# Nanobody design against a bacterial DUF4911 domain-containing protein

Target sequence: MIFKLIDDNKKVKMVKKYYKLKRKDISIIQFIIEGYEGMATVTTTDPRAAIIQVSIIPDFLSEIKNVINDLKNKYQMEEINYPEKQQQV

Starting nanobody, numbered sequentially along the chain: QVQLQESGGGLVQPGGSLRLSCAASGRTISDFTMSWFRQAPGKEREFVAVARRRGGRTFYADSVQGRFTVSRDDAKNTVYLQMNSLKPEDTAVYYCAILEIRSRGSFQVYWGQGTQVTVSS

Predicted starting complex, target first:
Amino acid sequence: MIFKLIDDNKKVKMVKKYYKLKRKDISIIQFIIEGYEGMATVTTTDPRAAIIQVSIIPDFLSEIKNVINDLKNKYQMEEINYPEKQQQV
Amino acid sequence: QVQLQESGGGLVQPGGSLRLSCAASGRTISDFTMSWFRQAPGKEREFVAVARRRGGRTFYADSVQGRFTVSRDDAKNTVYLQMNSLKPEDTAVYYCAILEIRSRGSFQVYWGQGTQVTVSS
Repeated sequence: MIFKLIDDNKKVKMVKKYYKLKRKDISIIQFIIEGYEGMATVTTTDPRAAIIQVSIIPDFLSEIKNVINDLKNKYQMEEINYPEKQQQV
Repeated sequence: QVQLQESGGGLVQPGGSLRLSCAASGRTISDFTMSWFRQAPGKEREFVAVARRRGGRTFYADSVQGRFTVSRDDAKNTVYLQMNSLKPEDTAVYYCAILEIRSRGSFQVYWGQGTQVTVSS
């Protein structure tokens, strides 16, 4: 997902969630999540540990949660707390 | 149903160029995001490039940025990958993929069978 959508929305406060994956799955999971254009972006926070950040536009949180739940049926994905950034509640 | 057929792979020397094609049949692909992935022997599949639907943005893996160009010809139901300045590290089977977004957060990915690219002196 591309920074342009965030810029078009002028500092929309994002919901950030972090997941530990299998390294081999990073690319396909990013491809799938970012296919939902205008809803979320994926950044690889730690490529060696296979930790990704999913930044979600709040209006689409429910839809992106459904995508992630479907992904968890197909891939190993563990939501984690990432200690160097505080998540908003 | 959609079927994807890659073509254009082959043996090329370092510094050379190849153009890969991915022709789709069964469905018109203009409304789908298309992507290229590659897998070298003994390695995990990795992302190469994405061409978003309807003239949307393209995005590239860092390892190919500036050397590879993805494009679409929706009238021919085909996506292309122009590969320039090829390196031995680009040796892999290249796959095209499309992402079908279904309602309620569901999705389907369709893969081609792959085309071999070998960069060797």

None of these nanobodies was made or assayed, so every structure and binding effect described here is a prediction.

## CDR1 and CDR3 at target Phe31 and Tyr36

The first design combined Thr33→Asp in the nanobody's CDR1 with Gly105→His in CDR3. Thr33 had grazed target Phe31 and Glu37, and the backbone of Gly105 had hydrogen-bonded to target Tyr36. Predicted affinity was higher, and both mutations were kept. Asp33 rested against Phe31, His105 met target Asn66 and hydrogen-bonded to it, and nanobody Arg104 gained a salt bridge to target Glu63. Either mutation could have been responsible.

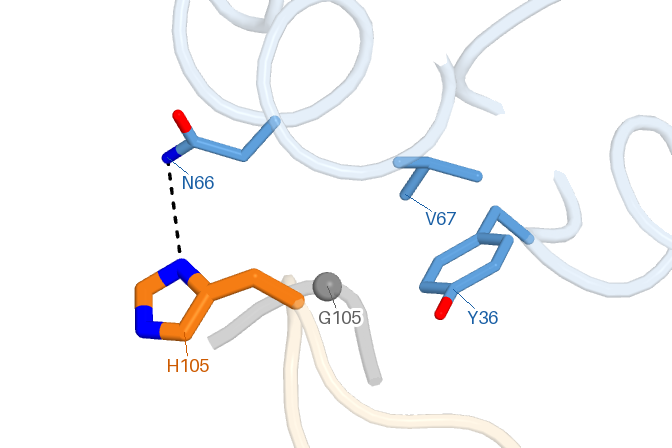
Gly105→His near target Tyr36, Asn66 and Val67, with the old side chain in gray, the new one in orange and target residues in blue. Only one of the repeated predictions is pictured each time, with dashes for its possible hydrogen bonds; the text counts only contacts that most of the models share.

Ser35→Ala changed a CDR1 residue lying against target Phe31. The predicted effect was positive, and this became the best design so far. Alanine kept the contact, and nanobody Arg52 now reached the same ring. A methyl group probably suits that aromatic surface better than a hydroxyl, which is costly to bury.

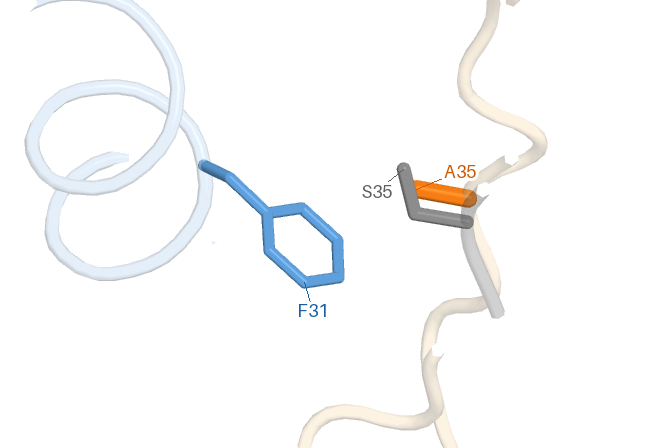
Ser35→Ala beside target Phe31.

## CDR2 and the CDR3 contact with target Ile32 and Leu71

Gly56→Thr altered a CDR2 position that had no lasting contact with the target. Predicted affinity fell, and glycine stayed. Threonine made no steady contact either, so the contacts offer no explanation, though the loop may need glycine's backbone freedom.

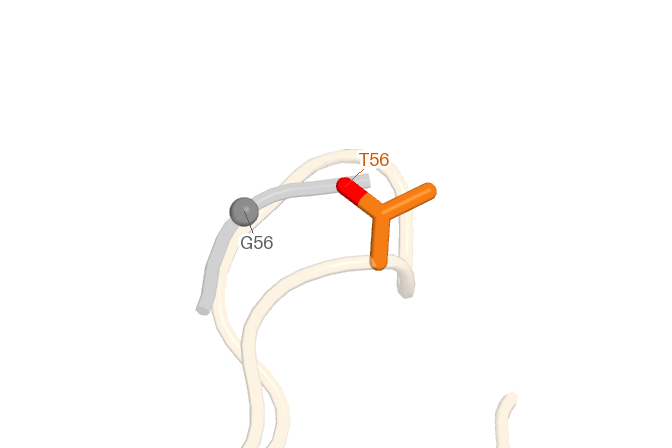
Gly56→Thr, with the earlier nanobody overlaid on the new pose and no target residue near enough to draw.

Ser106→Gly and Phe107→Leu came together in CDR3. The Ser106 backbone had hydrogen-bonded to target Tyr36, while Phe107 lay against target Ile32, Asp70 and Leu71. The predicted effect was negative, and the pair was dropped. The hydrogen bond disappeared, Leu107 retained only Ile32, and the nanobody shifted, separating its Ala35 from target Phe31. Leucine may be too small to span this patch, although the glycine could also have contributed.

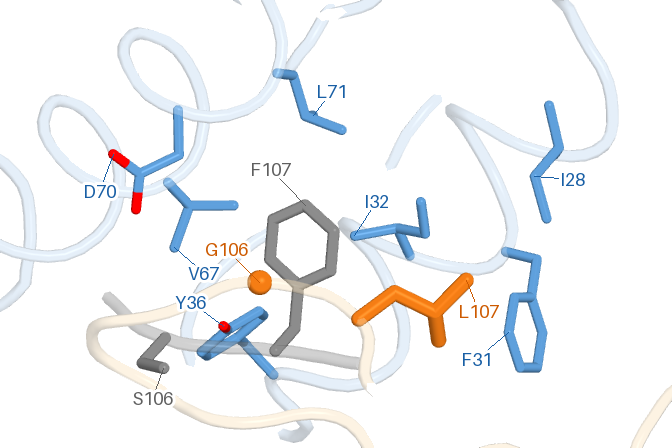
Phe107→Leu and Ser106→Gly with target Ile28, Phe31, Ile32, Tyr36, Val67, Asp70 and Leu71.

## CDR1 and the base of CDR3

The next design carried Asp31→Asn, Phe32→Met and Met34→Pro in the nanobody's CDR1. Of the old residues, only Met34 had even brushed the target, at Phe31. Predicted affinity rose, and all three were carried forward. None of the new residues held a steady contact, but nanobody Arg52 gained a hydrogen bond to the backbone of target Glu34, while nanobody Asp33 eased away from Phe31. The benefit may have come indirectly, through loop shape.

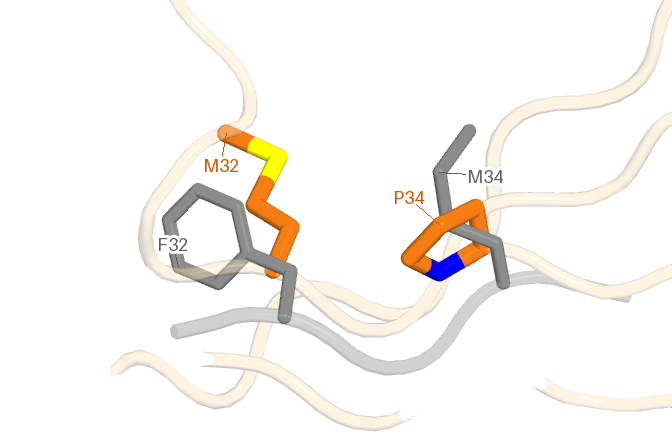
Met34→Pro and Phe32→Met in the nanobody, with no target residue close enough to show.

Leu99→Ile changed a CDR3 residue seated on target Phe31 and Ile32. Predicted affinity was far lower, so leucine remained. Isoleucine touched the same residues, but nanobody Val109 lost target Ile28 and Arg52 lost its bond to Glu34. New salt bridges from nanobody Arg53 and Arg54 to target Glu37 did not compensate. Isoleucine branches nearer the backbone, which may have disturbed a close fit.

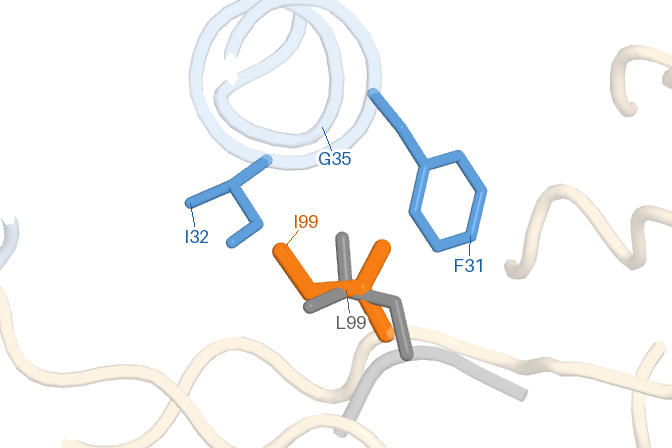
Leu99→Ile beside target Phe31, Ile32 and Gly35.

## CDR2 and CDR3 across the target helices

Phe59→Leu in CDR2 accompanied Ser106→Asp and Phe107→Leu. Phe59 had no steady contact, and Ser106 skimmed target Tyr36 and Asp70. Phe107 touched target Ile32, Asp70, Leu71 and Lys74, with a backbone hydrogen bond to the last. The predicted effect was negative, and nothing was kept. Leu107 reached only Ile32 and Tyr36, Asp106 had no stable partner, and Leu59 grazed target Glu34. The lost ring is a plausible cause, as is an added negative charge near Asp70.

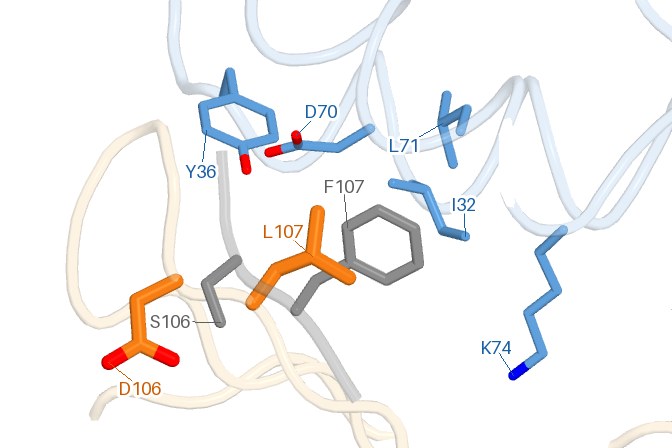
Phe107→Leu and Ser106→Asp with target Ile32, Tyr36, Asp70, Leu71 and Lys74.

Another design combined Arg52→Tyr and Arg57→Trp in CDR2 with Phe107→His. Arg52 had hydrogen-bonded to the backbone of target Phe31 and Glu34, Arg57 had brushed target Glu37, and Phe107 had bridged Ile32 and Leu71. It was set aside with lower predicted affinity. Tyr52 lost the hydrogen bonds, and Trp57 found no lasting contact. His107 kept Ile32 and Leu71 and hydrogen-bonded to target Tyr36, but left Asp70 and Lys74. Removing arginines beside target glutamates may have hurt, as may the smaller, more polar ring at 107.

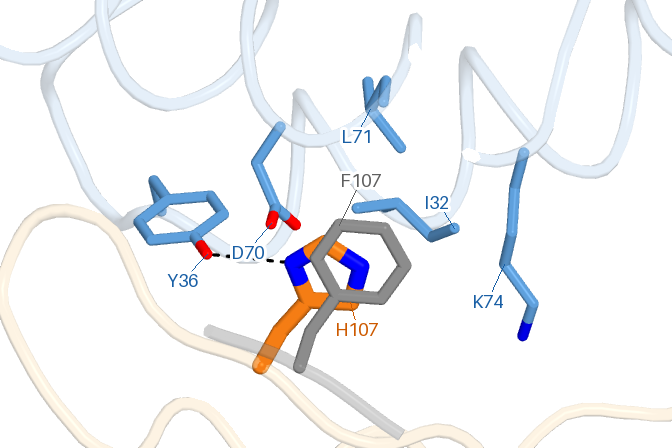
Phe107→His among target Ile32, Tyr36, Asp70, Leu71 and Lys74.

Val50→Pro in CDR2 was paired with Ser106→Val. Val50 had lightly touched target Phe31, and Ser106 had done the same at target Tyr36 and Asp70. Predicted affinity dropped, and both were discarded. The new residues stayed at the margin, while nanobody Arg52 lost its bond to target Glu34. Proline might have distorted the strand leading to Arg52, but its effect was not isolated.

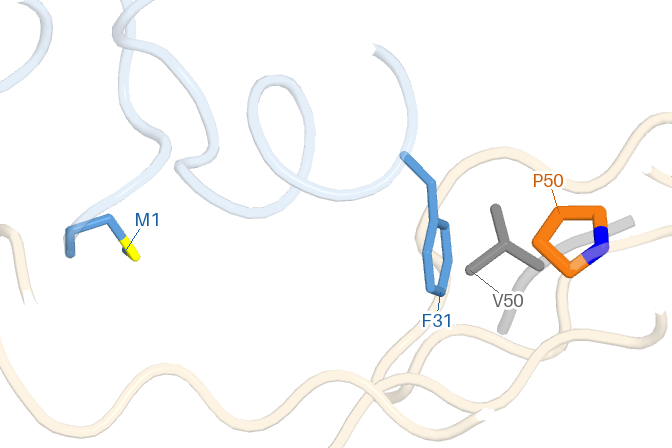
Val50→Pro near target Met1 and Phe31.

Arg52→Ser and Val109→Pro replaced the arginine bonded to the target backbone and a CDR3 valine resting on target Ile28 and Ile32. The predicted effect was strongly negative, and neither was retained. The nanobody could not be placed reliably, so its contacts are unknown. Serine probably lacks arginine's reach, and proline may have bent CDR3 away from the helix.

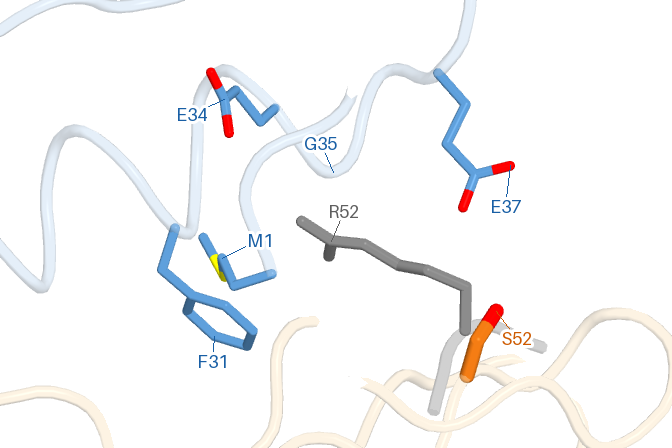
Arg52→Ser with target Met1, Phe31, Glu34, Gly35 and Glu37.

Arg52→Met, His105→Lys and Phe107→Tyr were then made together. Arg52 had bonded to the target backbone, His105 had leaned on target Asn66, and Phe107 had stretched from target Ile32 to Lys74. Predicted affinity came out lower, leaving the best design so far unchanged. Met52 touched target Glu37 without hydrogen bonding, and Lys105 stayed by Asn66. Tyr107 gave up Lys74 but covered much the same patch, adding target Val67 and a hydrogen bond to Asp70. Tyrosine may therefore be tolerable, with the cost arising elsewhere.

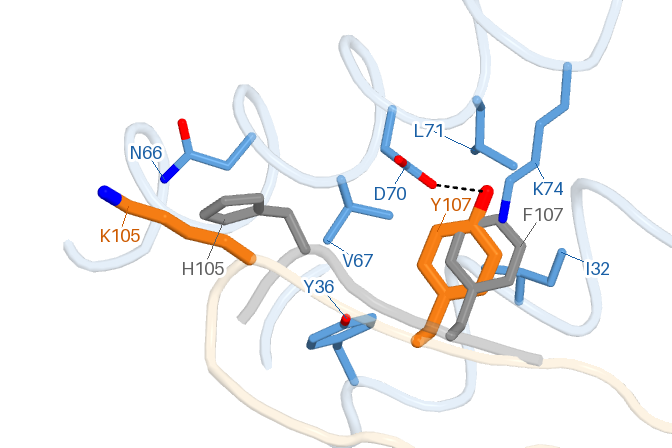
Phe107→Tyr and His105→Lys with target Ile32, Tyr36, Asn66, Val67, Asp70, Leu71 and Lys74.

## CDR3 around target Tyr36 and Glu63

Ser103→Pro and Gln108→Thr both lay in CDR3, where Ser103 had grazed target Tyr36 and Gln108 had no steady partner. The predicted effect was positive, making this the best design so far. Neither new residue held a contact, but nanobody His105 moved from target Asn66 to Tyr36 and Glu63, and Phe107 gained target Val67. Nanobody Arg52 lost its bond to target Glu34. The pair may have settled CDR3 into a better-fitting shape.

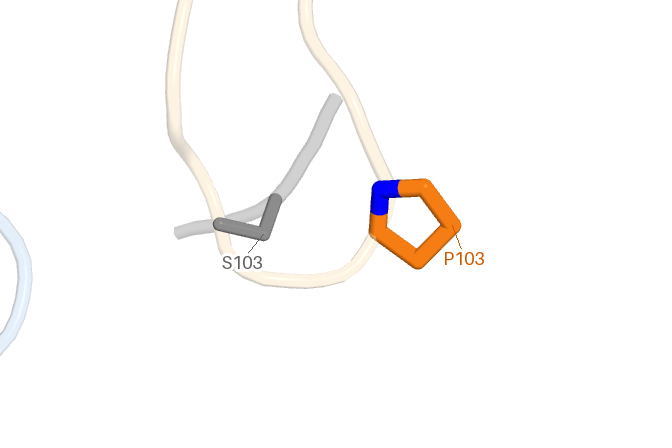
Ser103→Pro, with the earlier nanobody superimposed on the new pose and no target residue within drawing range.

Phe59→Met was combined with Phe107→Leu. Phe59 had no regular contact, whereas Phe107 covered target Ile32, Val67, Asp70 and Leu71. Predicted affinity fell sharply, and both phenylalanines stayed. Met59 remained off the interface, and Leu107 touched only Ile32 and Tyr36. Leucine's repeated failure to reach Leu71 suggests that this site needs a larger side chain, though the mutation was never made alone.

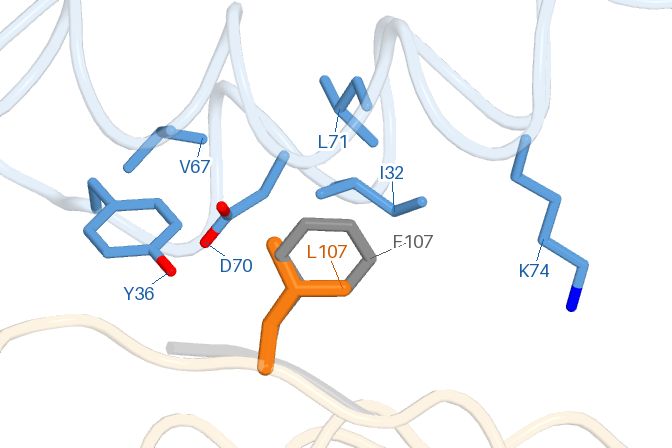
Phe107→Leu with target Ile32, Tyr36, Val67, Asp70, Leu71 and Lys74.

Leu99→Ile was next paired with His105→Val. Leu99 had sat on target Phe31 and Ile32, while His105 touched target Tyr36 and Glu63 and bonded to Tyr36 through its backbone. The predicted effect was strongly negative, and the pair was rejected. Ile99 moved to target Ile28, nanobody Ala35 and Phe37 lost Phe31, and Val105 kept its neighbors but not the hydrogen bond. Given its earlier effect alone, Ile99 likely explains much of the loss.

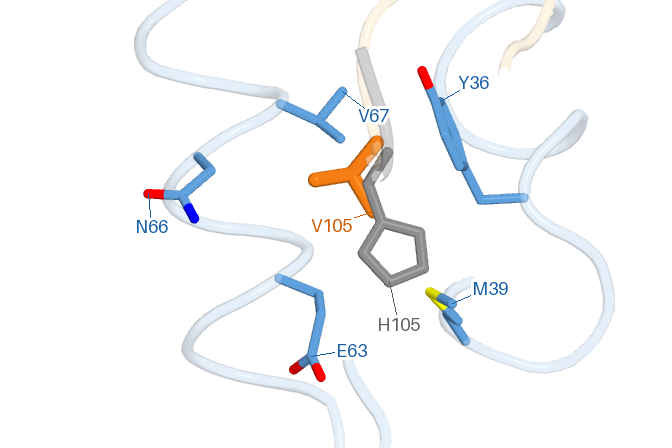
His105→Val with target Tyr36, Met39, Glu63, Asn66 and Val67.

His105→Gly restored the starting residue, removing the ring that lay against target Tyr36 and Glu63. Predicted affinity was lower, so histidine was kept. Glycine preserved the backbone bond to Tyr36, and nanobody Arg104 and Ser106 added backbone bonds to target Asn66 and Tyr36, respectively. These apparently could not replace the packing of the histidine side chain.

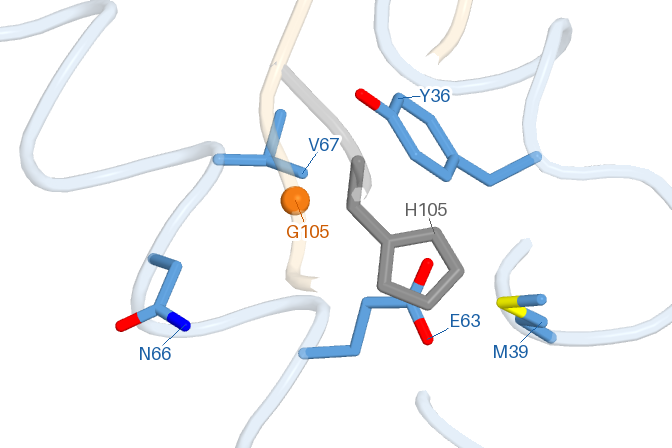
His105→Gly with target Tyr36, Met39, Glu63, Asn66 and Val67.

Asp33→Pro in CDR1 came with Ile101→Gly in CDR3. Asp33 had only skimmed target Phe31 and Gly35, while Ile101 pressed against Gly35 and Tyr36. Predicted affinity was much lower, and neither mutation was adopted. Pro33 remained peripheral, Gly101 scarcely reached Tyr36, and nanobody His105 lost that residue altogether. Nanobody Arg52 also lost its bond to the Phe31 backbone. Removing isoleucine probably left a gap and loosened CDR3, although the proline may share the blame.

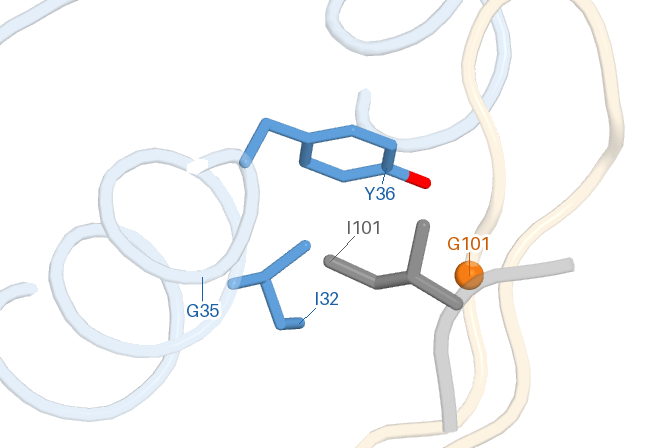
Ile101→Gly beside target Ile32, Gly35 and Tyr36.

## The whole interface

The best design overall was the one that added Ser103→Pro and Gln108→Thr to the earlier Asp31→Asn, Phe32→Met, Thr33→Asp, Met34→Pro, Ser35→Ala and Gly105→His. Its predicted affinity was far higher than that of the starting nanobody, and its interface was modelled with confidence.

Final sequence: QVQLQESGGGLVQPGGSLRLSCAASGRTISNMDPAWFRQAPGKEREFVAVARRRGGRTFYADSVQGRFTVSRDDAKNTVYLQMNSLKPEDTAVYYCAILEIRPRHSFTVYWGQGTQVTVSS

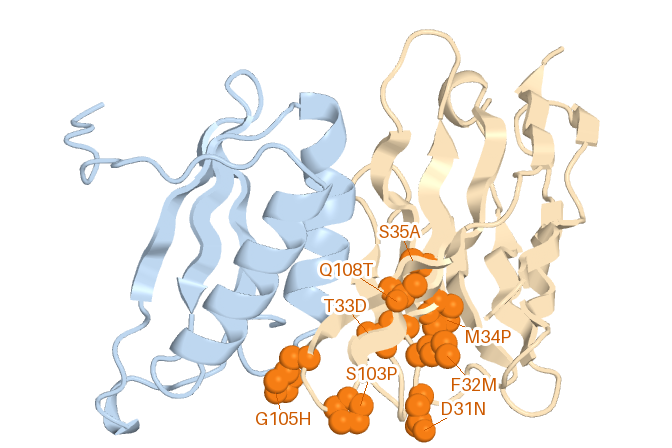
The final complex, with the target in pale blue, the nanobody in pale orange and side chains that differ from the start as orange spheres.

The predictions favored nonpolar cover for the target helix bearing Ile28, Phe31 and Ile32. On the nanobody this came from a small alanine at 35, leucine at 99, valines at 50 and 109, and framework Phe37 and Trp111. They also favored Ile101 against target Gly35 and Tyr36, His105 against Tyr36 and Glu63, and a large aromatic residue at 107 reaching from Ile32 to Val67 and Leu71. Arg52 supplied a hydrogen bond to the target backbone. The evidence for positions 52, 101, 107 and 109 came only from combined mutations.

The predictions argued most directly against isoleucine at 99, threonine at 56 and glycine at 105. Designs that replaced Arg52, shrank Phe107 or Ile101, or put proline at 33, 50 or 109 also fared worse. Added salt bridges or hydrogen bonds did not rescue designs that lost packing, whereas some loop changes with no direct contact raised predicted affinity.